Reshaping a minibinder against an SRPBCC domain-containing protein

The target was an SRPBCC domain-containing protein from Pinibacter: MERGTIKKSIDVKAPASKVWNVLTQDKFNRIWYAAFMEGSYAVTDWQQGSKVTFLDGDKNGVFGKIVELKPNEKISMRYEGVVENGQETTTSDDAKQWIGATEIYSLSNTNGNTSILVELEGPVKFMEMCTPLWDKALQKIKGLSEE

The starting minibinder was: DIEEEIERVRRRIEQLFEQMREFAEFYASGEDGFPMSEEEFLAIMEFFEKKILRQLEKLEALEEERRRQ

Backbone model:
């Protein structure tokens, strides 16, 4: 099973607390997640140790755990499986590719501005497909944060 | 509401076509140290095609349901 990576950063003229809200509040998530698929959202309480599920409008997606959460600084997630038509699975071929995949957001604040570093490791084909979509997503995050 | 669902599916289909085109442009550019074989590229294009076909089937079913209302 081959893993690919995405590592991208963007500078945002906004404090880390504003960027944090854009990354974690449902109203903002639904706007910038749309860069990947219209109608996408997250189901989580954004607490360390809690489950996180990312779904599209057909209830297909991925789920995992928030393994580290430092408000205004870091979100680290590890995936445990996929959701197919609203049903979680850890045993399908797709699920096996996602087990152990990671997604990490790191915020660093300098002089009231924030740099966001996004690091993903997961199924190589999916990472390759999503690489240009992350450019769009990061621009949406920047735009929402600087409003 | 069935009209809202039809519109959502249409937007997804349009988005998938745009993403497919943009990915093809990304592959043709050869940028970002992204060495991808033609085989890998075609596999990803097939993935897009399968997703589009699934949404087209959903759209057809929704449009048939609307006609029965």
């Amino acid at each position: 099973m081959e893993r690919g990576t995405i590592k991208k950063s963007i500078d945002v003229k906004a404090p880390a607390s504003k960027v944090w809200n854009v990354l974690t509040q449902d109203k903002f998530n639904r706007i910038w997640y749309a860069a990947f698929m219209e109608g996408s959202y997250a189901v989580t309480d954004w607490q360390q140790g809690s489950k996180v599920t990312f779904l599209d409008g057909d209830k297909n997606g991925v789920f995992g755990k928030i393994v580290e959460l430092k408000p205004n600084e870091k979100i680290s997630m590890r995936y445990e499986g996929v959701v197919e038509n609203g049903q979680e699975t850890t045993t399908s071929d797709d699920a096996k590719q996602w087990i152990g995949a990671t997604e990490i957001y790191s915020l660093s604040n300098t002089n009231g501005n924030t740099s966001i570093l996004v690091e993903l490791e997961g199924p190589v084909k999916f990472m390759e497909m999503c690489t240009p979509l992350w450019d769009k997503a990061l621009q949406k995050i920047k735009g929402l944060s600087e409003e | 509401d069935i009209e809202e669902e039809i519109e959502r599916v249409r937007r997804r289909i349009e988005q998938l076509f745009e993403q497919m085109r943009e990915f093809a442009e990304f592959y043709a550019s050869g940028e970002d140290g992204f060495p991808m074989s033609e085989e890998e590229f075609l596999a990803i294009m097939e993935f897009f095609e399968k997703k589009i076909l699934r949404q087209l089937e959903k759209l057809e079913a929704l449009e048939e349901e609307r006609r029965r209302q």

All structures and binding outcomes described here were computed, and none was measured in an experiment.

The first candidate combined R11Y and E18Q in the binder's first helix, and it ranked worse than the starting design. Arg11 had formed a salt bridge with the target's Glu38, and Glu18 with its Lys136. Both swaps removed a complementary charge, which may explain the loss, but the candidate had no reliable pose in which to check.

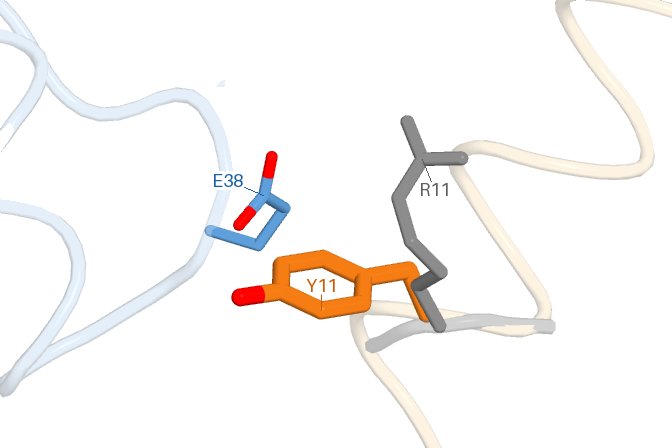
R11Y laid onto the earlier design's pose near the target's Glu38, with the old side chain gray, the new one orange and the target blue. Here and below, any dashes link polar atoms that lie close in one sampled model; the description keeps to bonds found in a majority of the models.

F48M, in the second helix, left the ranking about the same. Methionine rested against the target's Met129 as phenylalanine had, suggesting that this contact did not need a ring. The starting design remained the incumbent, the best so far.

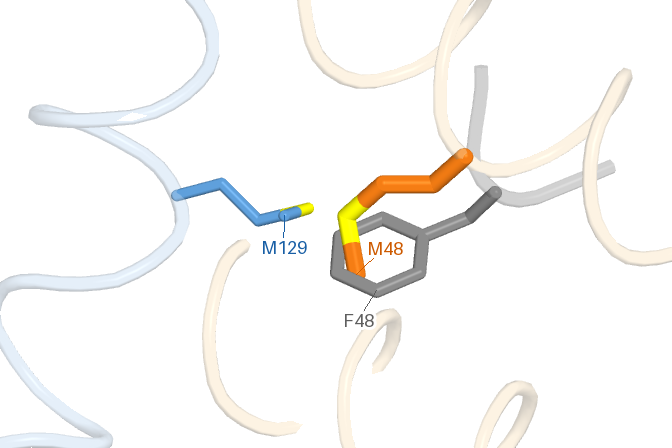
F48M beside the target's Met129.

One position earlier, F47L brought a predicted gain. Phe47 had touched the target's Met129, whereas leucine reached both Met129 and Lys125. The binder's Ile44 also picked up the target's Glu128, and its Lys51 met Met129. Perhaps the smaller side chain let the helix settle more closely. This candidate became the incumbent.

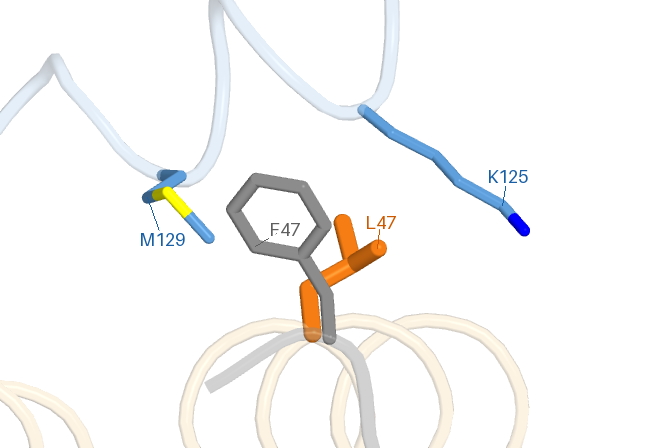
F47L with the target's Lys125 and Met129.

With F26L and K51Y together, the modelled interaction got stronger again. Leu26, in the first helix, kept the old contact with the target's Pro132, and Tyr51, in the second, kept the one with Met129. An aromatic ring plausibly suited methionine better than a charged lysine did, although neither swap was tried alone. The binder's Phe34 lost touch with the target's Thr131. Both swaps were carried forward.

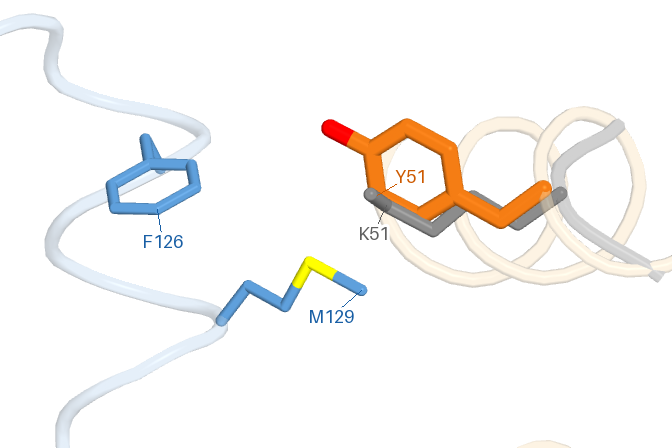
K51Y near the target's Phe126 and Met129.

The next candidate, I44Q, ranked worse and was dropped. Isoleucine had lain against the target's Glu128 and Met129. Glutamine made hydrogen bonds to Glu128 and the backbone of Lys125, but gave up Met129. The new polar contacts apparently did not make up for the lost nonpolar packing.

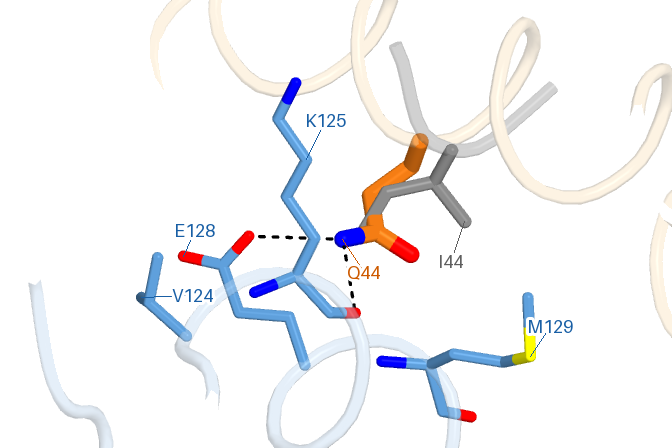
I44Q among the target's Val124, Lys125, Glu128 and Met129.

Pairing E22Y with L47V produced a large predicted loss, and the incumbent stayed. The binder's Glu22 had been paired with the target's Lys136, and Leu47 had leaned on Met129. Tyrosine could not supply the charge, and valine may have been too short, but without a trustworthy pose the cause remained uncertain.

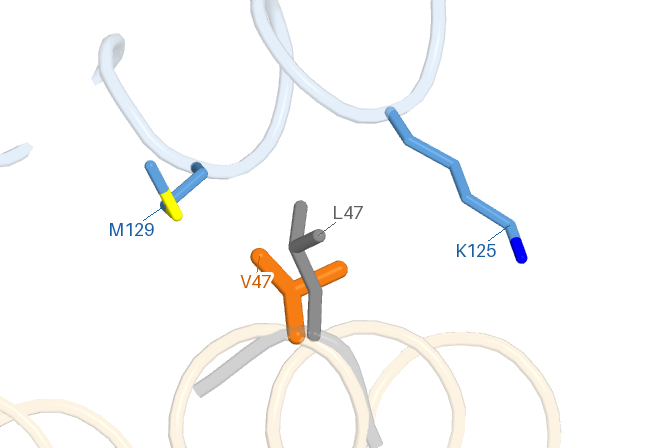
L47V near the target's Lys125 and Met129.

I44V ranked better and was kept. Valine held on to the target's Met129 and touched Lys125 in place of Glu128, while the binder's Leu47 now reached the target's Phe126. Trimming the side chain while keeping it nonpolar seemed to improve the fit, even though the binder's Glu40 came near the target's like-charged Glu2.

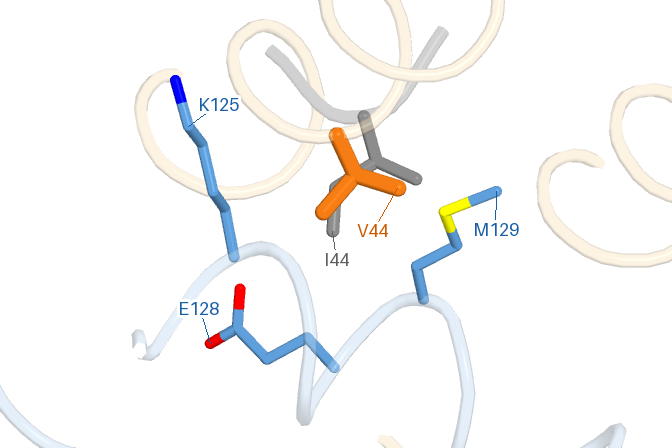
I44V with the target's Lys125, Glu128 and Met129.

Back in the first helix, V9T with R12H made no appreciable difference to the ranking. Position 9 had no lasting contact with the target in either form. His12 preserved arginine's packing on the target's Met37 and its hydrogen bond to the Glu38 backbone, but not its salt bridge with Asp58. That bridge thus looked dispensable. Neither swap was adopted at this point.

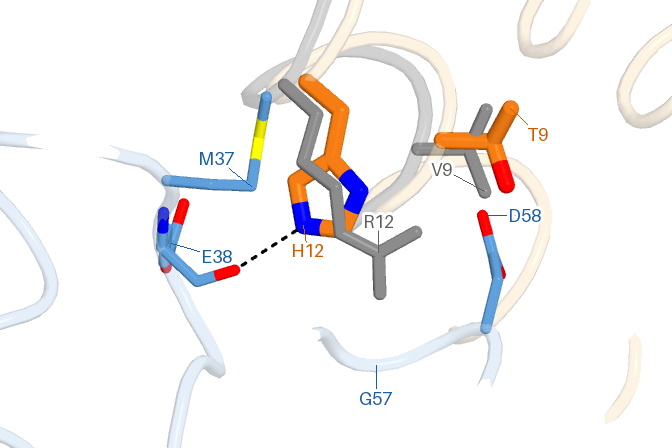
R12H and V9T, shown with the target's Met37, Glu38, Gly57 and Asp58.

The modelled interaction weakened under L16Y, V44I and K50R, and all three were discarded. Tyr16 still touched the target's Met37, as leucine had, and Ile44 had the same partners as valine. However, Arg50 did not maintain lysine's salt bridge with the target's Asp94, and the binder's Leu47 lost Phe126. Undoing the earlier gain at position 44 probably contributed, though the shares could not be separated.

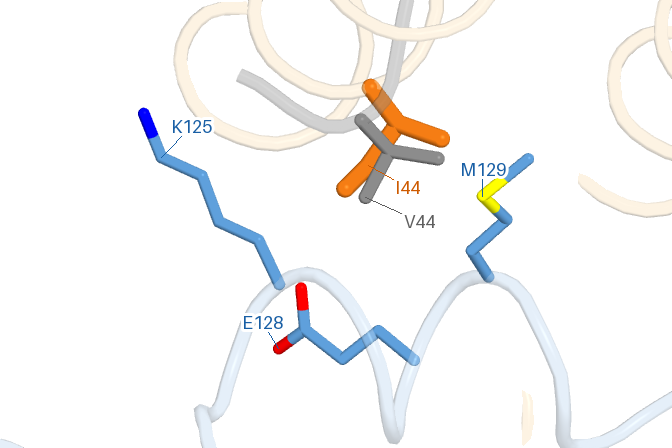
V44I beside the target's Lys125, Glu128 and Met129.

G33D, in the loop between the binder's helices, was neutral in the ranking and was not kept. Neither glycine nor aspartate engaged the target consistently. Elsewhere, the binder's Leu16 slipped off the target's Met37 without evident cost.

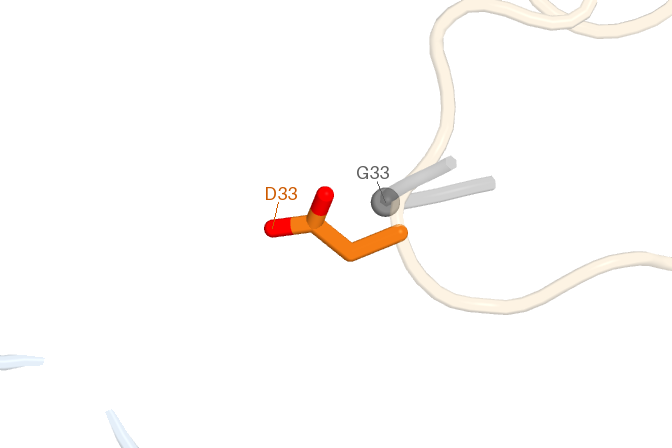
G33D, with no target residue close enough to be drawn.

A candidate carrying Q15F and F23K in the first helix ranked far worse and was set aside. Gln15 had hydrogen-bonded to the target's backbone at Ala34 and Glu38. Phenylalanine packed against Phe36 and Met37, but its side chain could not form such bonds. Phe23 had covered the target's Glu128, Met129 and Pro132, whereas lysine made only polar contacts with Glu128, including a salt bridge.

The disruption spread: the binder's Gln19 lost its hydrogen bonds to the backbone of the target's Ala35 and Phe36, and Leu26 left Pro132. Each swap appeared to put the wrong chemistry at its site, a nonpolar ring against polar backbone and a charge against a largely nonpolar patch.

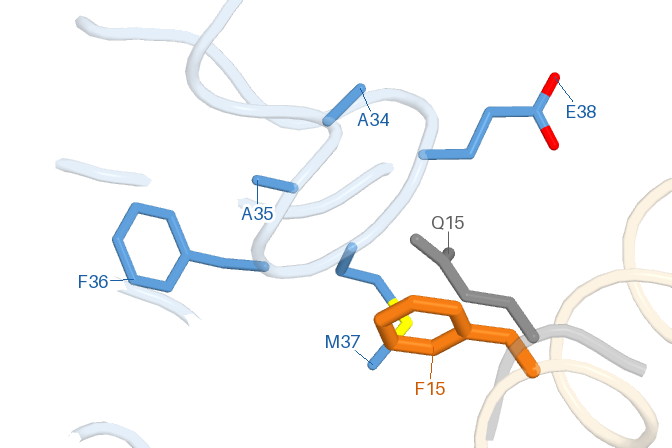
Q15F beside the target's Ala34, Ala35, Phe36, Met37 and Glu38.

R12H returned with F34K and A43G, giving a predicted gain and a new incumbent. Of arginine's contacts, His12 retained only the target's Met37, but the binder's Arg8 now lay against Gly57 and took over the salt bridge with Asp58. In the loop, Lys34 gave up phenylalanine's contact with the target's Pro132. Gly43, like alanine, only grazed Lys125, which gained a salt bridge with the binder's Glu46. The binder's Glu40 also moved away from the target's Glu2. This rearrangement of charges may have helped, but no single swap could be credited.

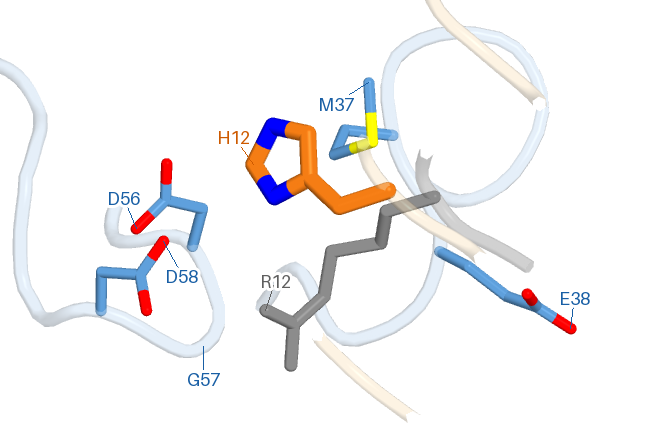
R12H with the target's Met37, Glu38, Asp56, Gly57 and Asp58.

Tried on this incumbent, G33D again left the ranking essentially unchanged. The loop position still had no regular partner on the target, and glycine stayed.

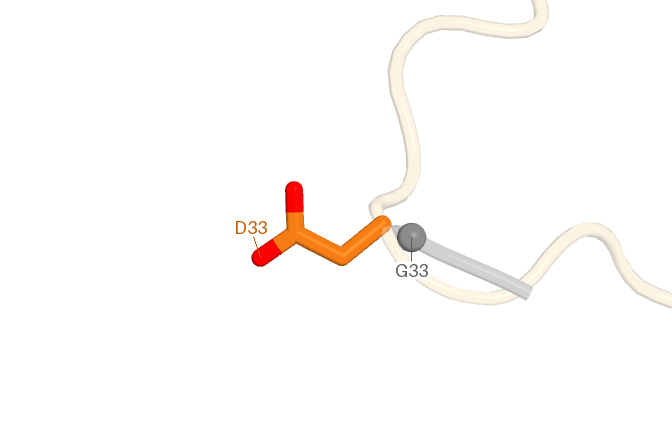
G33D in the binder's loop, with no target residue within drawing range.

Then came Q19E, E22K and Y51F, and the modelled interaction got much weaker. Gln19 had bonded to the backbone of the target's Ala35 and Phe36 and packed on Leu133. Glutamate, lacking the amide's hydrogen bond donor, merely brushed Leu133 and Lys136. Lys22 replaced a salt bridge to Lys136 with a like charge, and the binder's Gln15 lost its bond to the target's Ala34. Phe51 kept tyrosine's contacts with Phe126 and Met129. None of the swaps was retained.

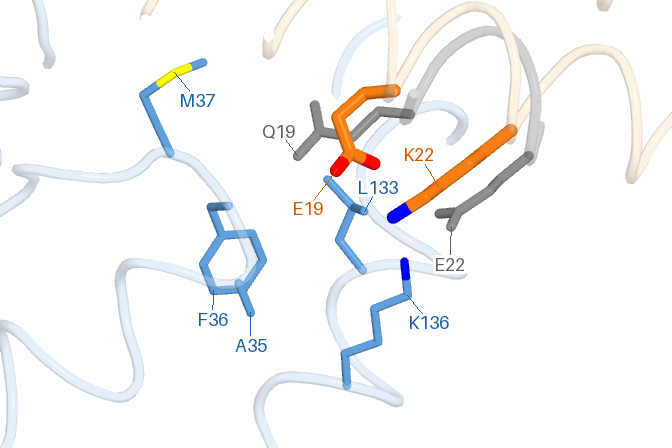
Q19E and E22K with the target's Ala35, Phe36, Met37, Leu133 and Lys136.

Y51F alone ranked about level with the incumbent, which kept its tyrosine. Either ring sat against the target's Phe126 and Met129, so the hydroxyl seemed unnecessary. This pointed to Q19E, E22K or both as the source of the preceding loss.

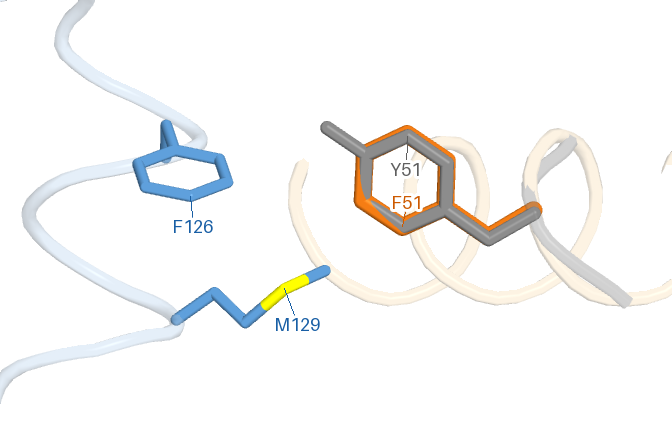
Y51F beside the target's Phe126 and Met129.

The combination of R11I, F23L and R54S gave a large predicted loss and was rejected. Ile11 touched the target's Glu38 but could not form arginine's salt bridge. Leu23 scarcely reached Pro132, where phenylalanine had spanned Glu128, Met129 and Pro132. In the second helix, Ser54 lost arginine's contact with the target's Asn60, and the binder's Gln55 lost its hydrogen bond to Asp58. New bonds from His12 to the target's Asp58 and Glu38 backbone evidently did not compensate.

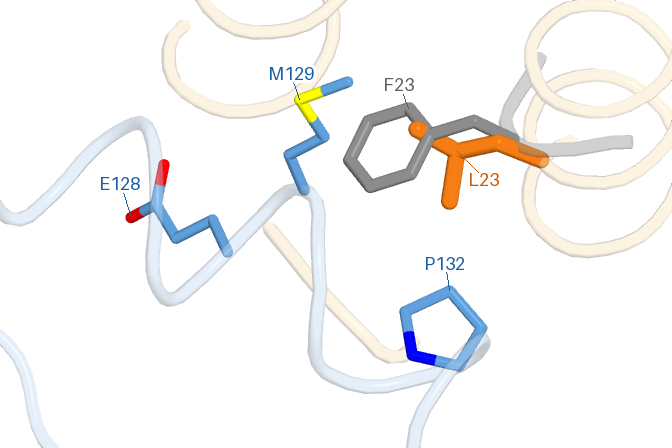
F23L near the target's Glu128, Met129 and Pro132.

The best design overall therefore carried R12H, F26L, F34K, A43G, I44V, F47L and K51Y. It ranked far better than the start, with a confidently predicted interface.

Its sequence was: DIEEEIERVRRHIEQLFEQMREFAELYASGEDGKPMSEEEFLGVMELFEKYILRQLEKLEALEEERRRQ

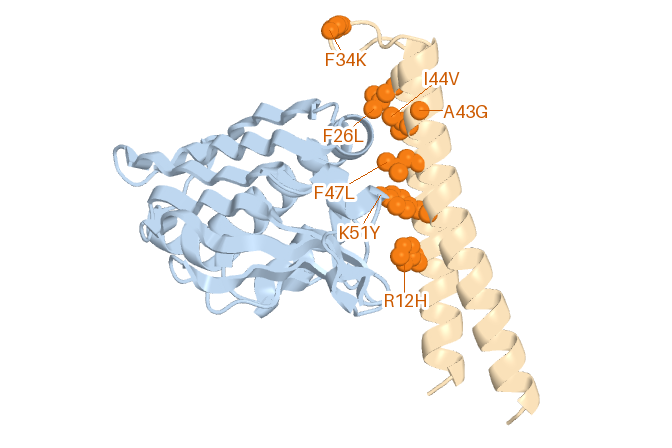
The final complex, with the target pale blue, the binder pale orange and side chains that differed from the start as orange spheres.

Taken together, the predictions favored well-fitted nonpolar side chains around the target's Met129. The clearest evidence was for valine over isoleucine or glutamine at binder position 44, and leucine over phenylalanine at 47. Position 48 accepted phenylalanine or methionine, and 51 either tyrosine or phenylalanine. Beside them, the best design covered the target's Pro132 with Phe23 and Leu26.

On the polar side, the predictions favored keeping the binder's Gln15 and Gln19 against the target's backbone from Ala34 to Glu38. They also favored opposite charges, with the binder's Arg11 facing Glu38, Glu22 facing Lys136 and Lys50 facing Asp94, although these polar positions were only changed alongside others. The changes to avoid appeared to be stripping those amides or charges, placing a positive charge opposite the target's Lys136, shrinking or charging the binder's Phe23, and trading packing on Met129 for polar contacts.